The target is a DUF6985 domain-containing protein from the PVC group.

Target sequence: MSTDTNFLTHPPFRPMRWDADGNWDGYMELASKGMVGLTVTPLDPEVSRTPSPAQGAAYTFQLDNSPRILESILTALLPHYQEMRPKYRDFLGAEFESLMPAVRSAGELASHIDLRQVYIHPWVKDGCAYVGWLFGCTWDAEHGLGAMLHRDRVVEIGSADVSFAWAPKEADAR

Starting minibinder sequence: MINKYKKLYNSVKEYEDDDDEEIREAMKELKEIADELDEMGFDINNADYEGWQAYPEFLNVYYKVDMLVMLKEYEEQ

Modelled complex:
């Protein structure tokens, strides 16, 4: 590399590139989706840029369990989706029924979301880092869809910024 | 984090004739997707992440190309 500090070679991670915003940026392949973007944020890059063992554990958990994680997200999404759906009718207009159909089960939502990015955060609980999943969704291109996770537990679901925001994670930390 | 203002297809066009066969194969796939959309009137040369969000098939192949380029840069250090 032009500098060794620009690439991470640290198992279990595949090579990643250091970005200007202070994160490791790379890719991972998940059984539930295929190729997605990966961001790993070190706790204190002035001390060390190396991901923690808890971030390694979180990374491996995604690789091993992505279908189960997606199922948990879809289950948590269903009541949220049904509550928000009436609010989108005027916004989506003629496209409402195709972009945001009435559904009876969580599985029916799978074709309307698309996983784009996984964020492995520096915050840790019980030896495993918190992880954000960022999705595109057919009903809201501007705000997207995000989930904050600890292992296969959905901590919060909402717009895309839930996947990378600070404040909801503090609420879980008790 | 994806740079939301990056012109995605334009940023990888130079790899169409790369000396790595795997990169060329991924770029051929990407070009086929982009050319089809260009025929439909989509501005493939200036679209950024927001513009490409409606086309997950493009994004999937774009991510593969960018990953292969990054790995090649890593191996060449």
């Amino acid at each position: 590399m032009s500098t060794d500090t620009n690439f991470l070679t640290h198992p279990p991670f595949r090579p990643m590139r250091w970005d200007a915003d202070g994160n490791w940026d790379g890719y991972m392949e998940l059984a539930s989706k295929g190729m997605v973007g990966l961001t790993v944020t070190p706790l204190d890059p002035e001390v060390s840029r190396t991901p923690s063992p808890a971030q390694g554990a979180a990374y491996t958990f995604q690789l091993d369990n992505s279908p189960r994680i997606l199922e948990s997200i879809l289950t948590a999404l269903l009541p949220h989706y049904q509550e928000m759906r009436p609010k989108y009718r005027d916004f989506l207009g003629a496209e409402f029924e195709s972009l945001m159909p009435a559904v009876r089960s969580a599985g029916e939502l799978a074709s309307h979301i698309d996983l784009r990015q996984v964020y492995i955060h520096p915050w840790v609980k019980d030896g495993c880092a918190y992880v954000g999943w960022l999705f595109g969704c057919t009903w809201d291109a501007e705000h997207g869809l995000g989930a904050m996770l600890h292992r296969d537990r959905v901590v919060e679901i909402g717009s895309a910024d839930v996947s990378f925001a600070w404040a909801p994670k503090e609420a879980d930390a008790r | 984090m994806i740079n939301k203002y990056k012109k995605l297809y334009n940023s990888v066009k130079e790899y169409e004739d790369d000396d790595d066969e795997e990169i060329r194969e991924a770029m051929k796939e990407l070009k086929e997707i982009a050319d089809e959309l260009d025929e439909m009137g989509f501005d493939i040369n200036n679209a950024d992440y927001e513009g490409w969000q409606a086309y997950p098939e493009f994004l999937n192949v774009y991510y593969k190309v960018d990953m292969l380029v990054m790995l090649k840069e890593y191996e060449e250090q």

None of these binders was made or tested; all structures and binding effects are computed predictions.

The first round changed the binder's Tyr74 to Leu. This tyrosine sat near the end of helix 3, resting against the target's Phe7, Thr9 and Pro15. The variant was predicted to bind less tightly than the starting design, which remained the template, the best design so far and the base for the next mutation. Leucine still reached Phe7 and Pro15 but missed Thr9, and hydrogen bonds to the target's Asp25 and Arg116 were lost elsewhere. A broad aromatic ring probably suited the phenylalanine and proline surface better than a smaller, branched side chain.

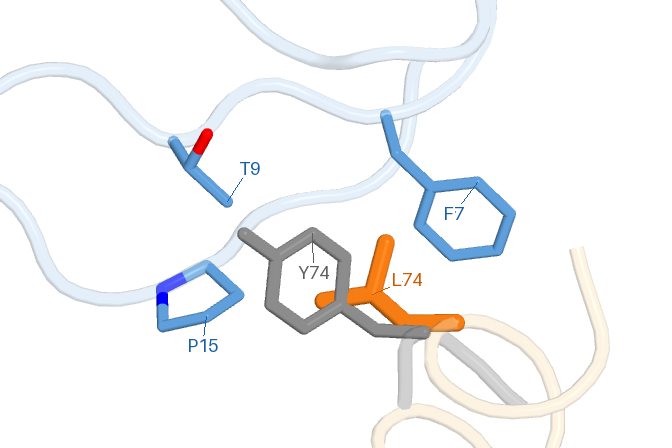
Tyr74 to Leu, with the old side chain in gray, the new one in orange, and the target's Phe7, Thr9 and Pro15 in blue. Throughout, dashed lines are the polar contacts of just the one model drawn; some don't hold up in repeat predictions, and the text doesn't count them.

The next round changed Gln77 to Arg at the binder's C-terminus, where glutamine only grazed the target's Thr3, Asp4 and Phe7. Predicted affinity came out flat, and the template kept its glutamine. Arginine lay against Asp4 and Phe7 and formed a salt bridge with the aspartate. At a flexible chain end, such a bridge may barely repay the cost of shedding water and holding a long side chain still.

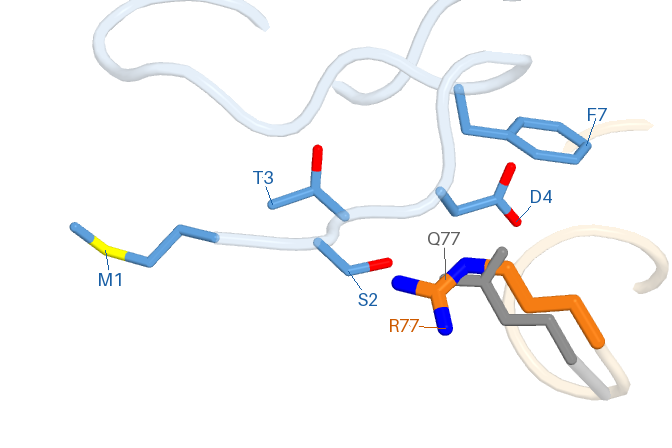
Gln77 to Arg beside the target's Thr3, Asp4 and Phe7.

One position earlier, at the end of helix 3, came Glu76 to Val. The glutamate had no lasting contact with the target. In a word, the predicted effect was neutral, and the mutation was left behind. Valine found no partner either, which likely explains why removing a charge here mattered so little.

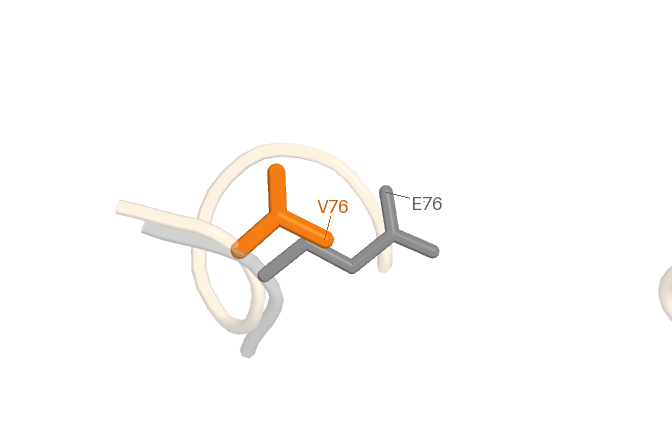
Glu76 to Val, with no target residue near enough to be drawn.

Round four paired Leu59 to Pro with Gln77 to Glu. Leu59, within helix 3, leaned on the target's Arg116, while Gln77 brushed the target's N-terminal segment. With both mutations made, predicted binding went down, so neither was kept. Pro59 had no stable contact, Glu77 settled against the target's Phe7, and the binder shifted position. Proline lacks the backbone hydrogen that a helix uses for bonding, making it the likelier culprit, though neither change was tried alone.

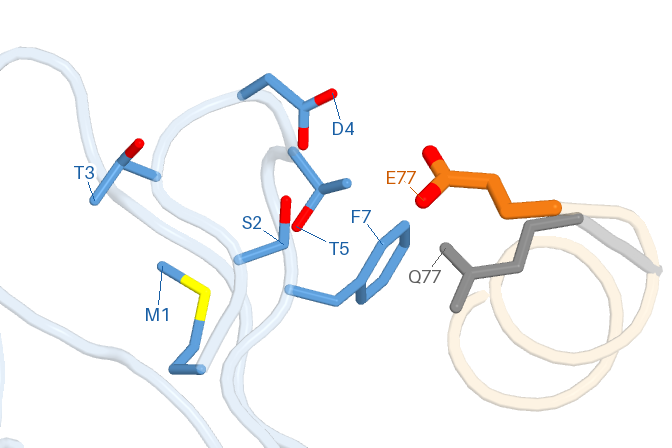
Gln77 to Glu near the target's Thr3, Asp4, Thr5 and Phe7.

Round five combined Gln53 to Leu with Leu59 to Arg. Both original helix 3 residues engaged the target's Arg116, the glutamine through hydrogen bonds and the leucine through packing. Taking on this pair was predicted to impair engagement, and the template stood. Leu53 only skimmed Arg116. Arg59 formed a salt bridge with the target's Asp114 but also brought its positive charge close to Arg116. That repulsion and the missing hydrogen bonds plausibly outweighed the new bridge.

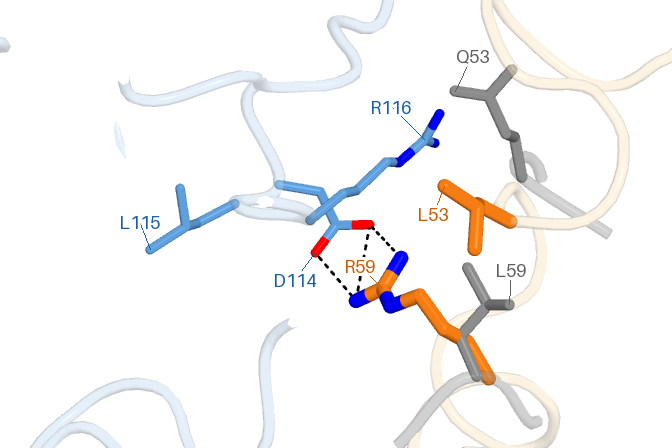
Gln53 to Leu and Leu59 to Arg by the target's Asp114, Leu115 and Arg116, with the old binder laid onto the new pose.

Next came Ile2 to Asn with Met70 to Asp. Ile2 lay in a binder loop with no consistent target contact, while Met70, on helix 3, nestled against the target's Met16 and Arg17. The modelled complex bound far less tightly than the template, and both mutations were dropped. The variant could not be placed reliably on the target, so there were no new contacts to read. One possibility is that a short, charged aspartate could not replace methionine's nonpolar packing, but the change at position 2 may also have contributed.

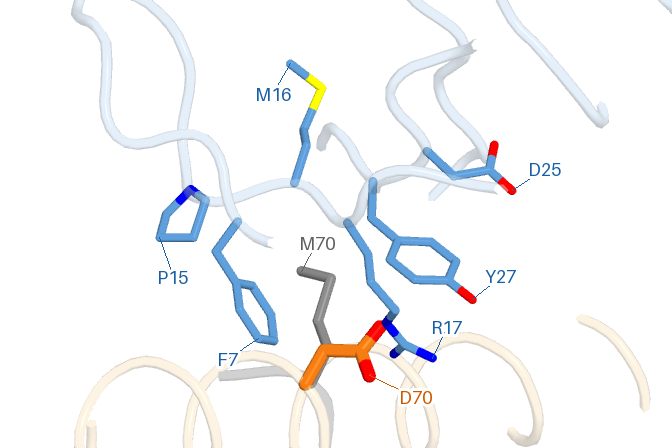
Met70 to Asp near the target's Pro15, Met16, Arg17 and Asp25, with the variant laid onto the earlier design's pose.

Round seven tried Tyr49 to Phe and Gln53 to Glu, both early in helix 3. Tyr49 made only glancing contact with the target's Arg116, to which Gln53 was hydrogen-bonded. Predicted affinity moved up, and this variant became the template.

The binder adopted a new pose. Phe49 pressed against the target's Leu99, His112 and Thr138, while Glu53 had no regular partner. The binder's unchanged Trp52 gained packing against the target's His112, Ile113 and Asp114. Losing the tyrosine hydroxyl may have made the ring easier to bury, and releasing Arg116 may have let the helix move. Because the mutations arrived together, neither can take the credit alone.

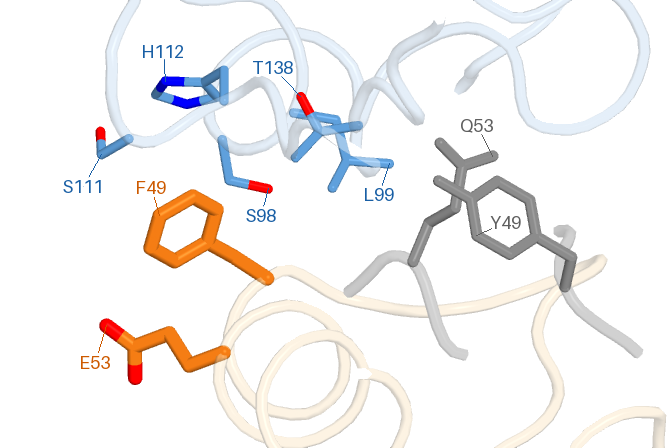
Tyr49 to Phe and Gln53 to Glu with the target's Leu99, His112 and Thr138, the old binder laid onto the new pose.

The following round changed Trp52 to Phe. In the template, this helix 3 tryptophan spanned the target's His112 through Asp114 and Gly136 through Thr138, and hydrogen-bonded to the backbone of Ser111. Put briefly, the prediction was far worse, so tryptophan stayed. The pose moved, leaving Phe52 against the target's Arg116, Leu134 and Gly136, with a backbone hydrogen bond to Arg116. The binder's Phe49 also lost touch with His112. Phenylalanine has neither the breadth of an indole nor its hydrogen-bond donor, and this site probably relied on one or both.

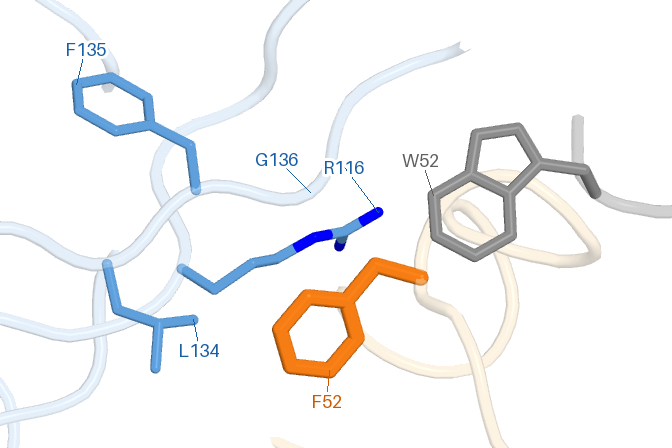
Trp52 to Phe by the target's Arg116, Leu134, Phe135 and Gly136, with the old binder laid onto the new pose.

Round nine made Tyr63 to Glu and Met70 to Phe. From the middle of helix 3, Tyr63 covered the target's Tyr27, Met35, Val36 and Arg116, while Met70 touched its Arg17. Making both changes sent predicted binding sharply down, and the template was unchanged. Glu63 formed a salt bridge with Arg116 but gave up the tyrosine's packing. Phe70 spread across the target's Phe7, Pro15, Met16 and Arg17, yet the pose shifted and the binder's Phe49 and Trp52 both lost contacts. Uncovering the nonpolar patch at position 63 could explain the drop, as could a bulky ring at 70 displacing the helix.

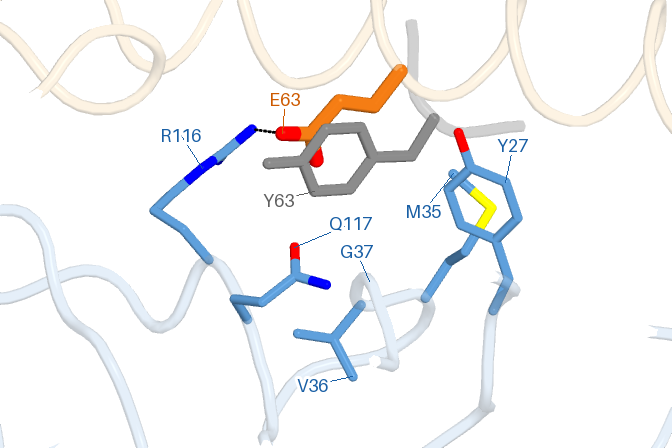
Tyr63 to Glu among the target's Tyr27, Met35, Val36 and Arg116.

Round ten revisited Gln77 to Arg, now in a template whose terminal glutamine rested on the target's Phe7. Engagement was predicted to be preserved, and the mutation was not adopted. Arginine touched the same phenylalanine, this time without a salt bridge, suggesting that either side chain could supply this modest contact.

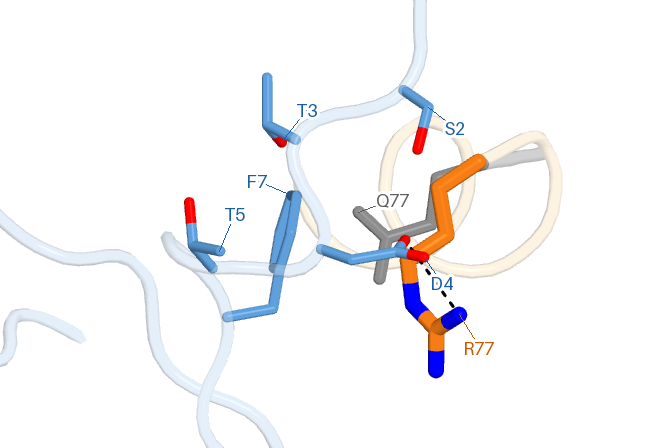
Gln77 to Arg alongside the target's Asp4, Thr5 and Phe7.

Then came Phe49 to Leu with Leu71 to Ala, toward opposite ends of helix 3. Phe49 sat against the target's Leu99, His112 and Thr138, and Leu71 against its Pro15. The resulting complex was predicted to be less tight than the template's, so both larger residues stayed. Leu49 only brushed the surface that the ring had covered, and Ala71 made no dependable contact. Each mutation took away nonpolar bulk, a likely cause of the decline, although their shares could not be separated.

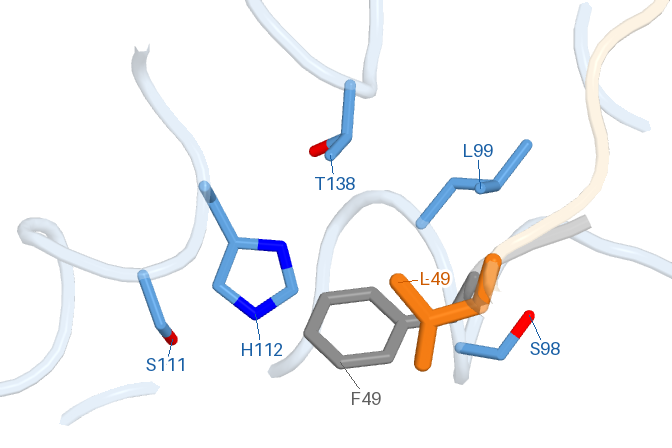
Phe49 to Leu facing the target's Ser98, Leu99, His112 and Thr138.

Round twelve changed Asn60 to Gln, lengthening a helix 3 side chain that hydrogen-bonded to the backbone of the target's Met35. The affinity prediction pointed up, and Gln60 joined the template. Glutamine kept the hydrogen bond and added packing against Met35. Its extra methylene may have allowed a more comfortable fit, and glutamine also generally suits a helix better than asparagine does.

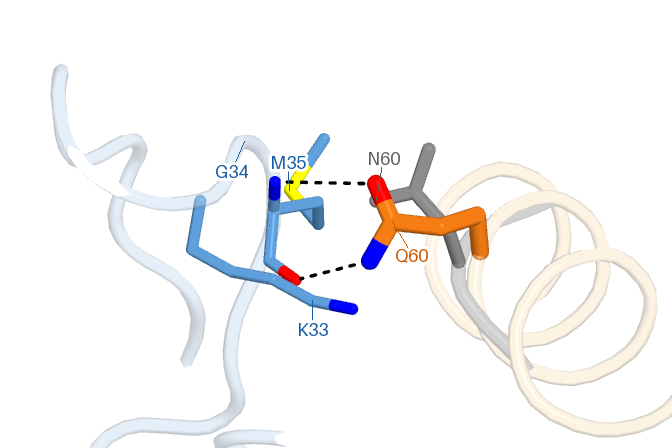
Asn60 to Gln next to the target's Lys33, Gly34 and Met35.

Round thirteen brought Pro56 to Lys and Tyr63 to Arg, both in helix 3. Pro56 touched the target's Asp114. Tyr63 lay over its Tyr27, Met35 and Val36 and hydrogen-bonded to the backbone of Arg116. The one-word prediction was better, and both mutations entered the template.

Lys56 still packed against Asp114, without a salt bridge. Arg63 covered the same patch as the tyrosine, but hydrogen-bonded to the backbone of Met35 instead. Elsewhere, the binder's Ile44 reached the target's Ala141. Replacing proline may have steadied the helix, while arginine's long chain and flat tip could stand in for a ring. Which mutation mattered more remained open.

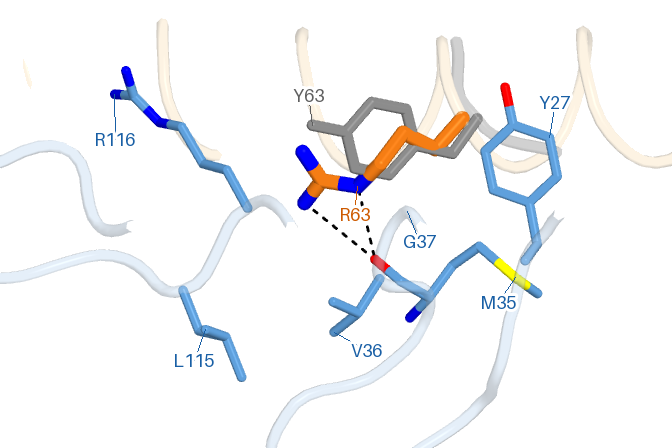
Tyr63 to Arg with the target's Tyr27, Met35, Val36 and Arg116.

The next round tried Tyr74 to Trp, late in helix 3, where the tyrosine now contacted the target's Phe7 and Pro15. With this mutation, predicted binding stayed put, and so did the template. Tryptophan kept both contacts and extended to Thr9. Apparently tyrosine already covered the useful part of this surface.

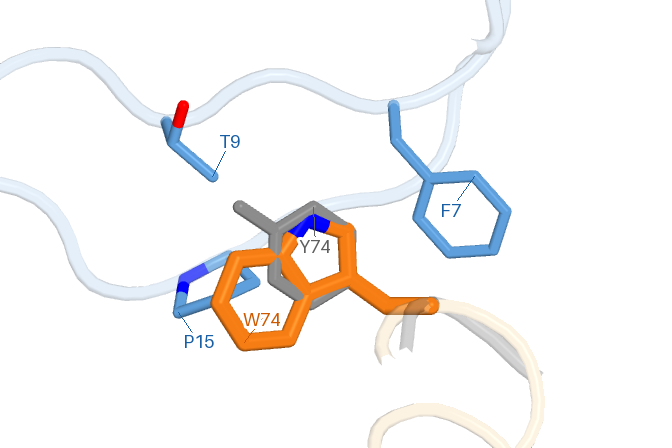
Tyr74 to Trp beside the target's Phe7, Thr9 and Pro15.

Another round changed Gln60 to Arg. This mid-helix glutamine lay along the target's Gly34 and Met35 and hydrogen-bonded to the latter's backbone. The binder was expected to engage about as well with arginine, and glutamine was retained. Yet Arg60 had no persistent target contact, and the binder's Arg63 lost its packing against Met35. The contacts did not explain this result. Since glutamine and arginine both favor helices, the earlier gain over asparagine may have owed more to helix stability than to touching Met35.

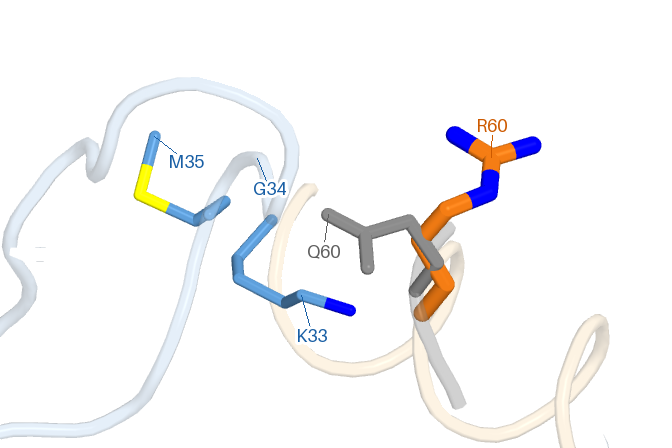
Gln60 to Arg near the target's Lys33, Gly34 and Met35.

Round sixteen made Tyr74 to Phe, removing the hydroxyl from the helix 3 ring that rested on the target's Phe7 and Pro15. This variant was predicted to bind about as tightly as the template, which kept its tyrosine. Phenylalanine contacted Phe7, Thr9 and Pro15. With all three aromatics faring alike, and leucine falling short in an earlier template, the ring itself seemed to be what counted.

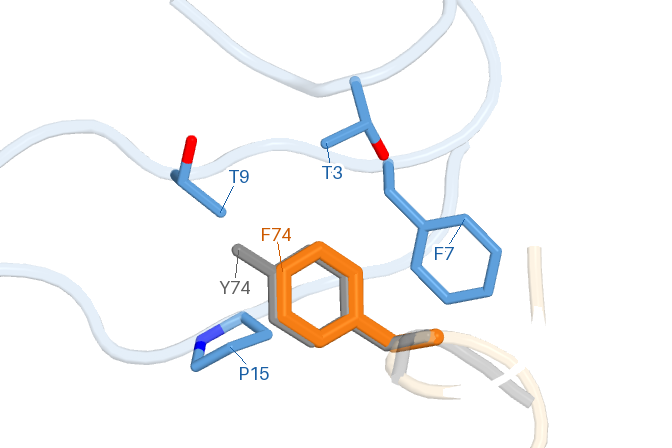
Tyr74 to Phe with the target's Phe7, Thr9 and Pro15.

The best design overall came from round thirteen and carried Tyr49 to Phe, Gln53 to Glu, Pro56 to Lys, Asn60 to Gln and Tyr63 to Arg. It was predicted to bind far better than the starting design, and its interface was modelled with confidence.

Final sequence: MINKYKKLYNSVKEYEDDDDEEIREAMKELKEIADELDEMGFDINNADFEGWEAYKEFLQVYRKVDMLVMLKEYEEQ

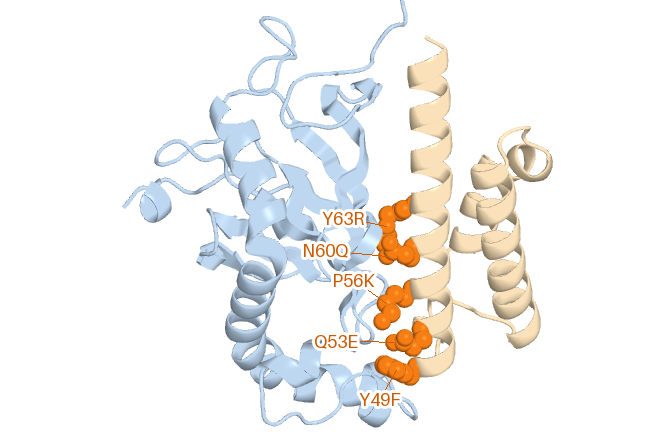
The whole final complex, with the target in pale blue, the binder in pale orange, and side chains that differ from the start as orange spheres.

Against this target, the predictions favored a long helix that packed along its length. At one end they favored Trp52 across the target's Ile113, Asp114 and Gly136 through Thr138, the clearest preference shown by a single mutation, with Phe49 nearby on Leu99, His112 and Thr138. In the middle, the favored binder had helix-friendly residues at 56 and 60, Leu59 against the target's Arg116, and a large side chain at 63 covering Tyr27, Met35 and Val36, with Arg63 alongside Lys56 doing best. The binder's Asp66 and Met67 also met Tyr27, though neither was varied. Farther along, the predictions favored keeping nonpolar Met70 and Leu71, plus an aromatic ring at 74 over the target's Phe7 and Pro15.

They argued against shrinking Trp52 or giving up the ring at 74. On the less certain evidence of paired mutations, they also disfavored smaller residues at 49 and 71, proline or arginine at 59, and acidic residues at 63 or 70. Changing the charge at 76 or 77 brought no predicted gain, and no variant improved by trading established packing for a salt bridge.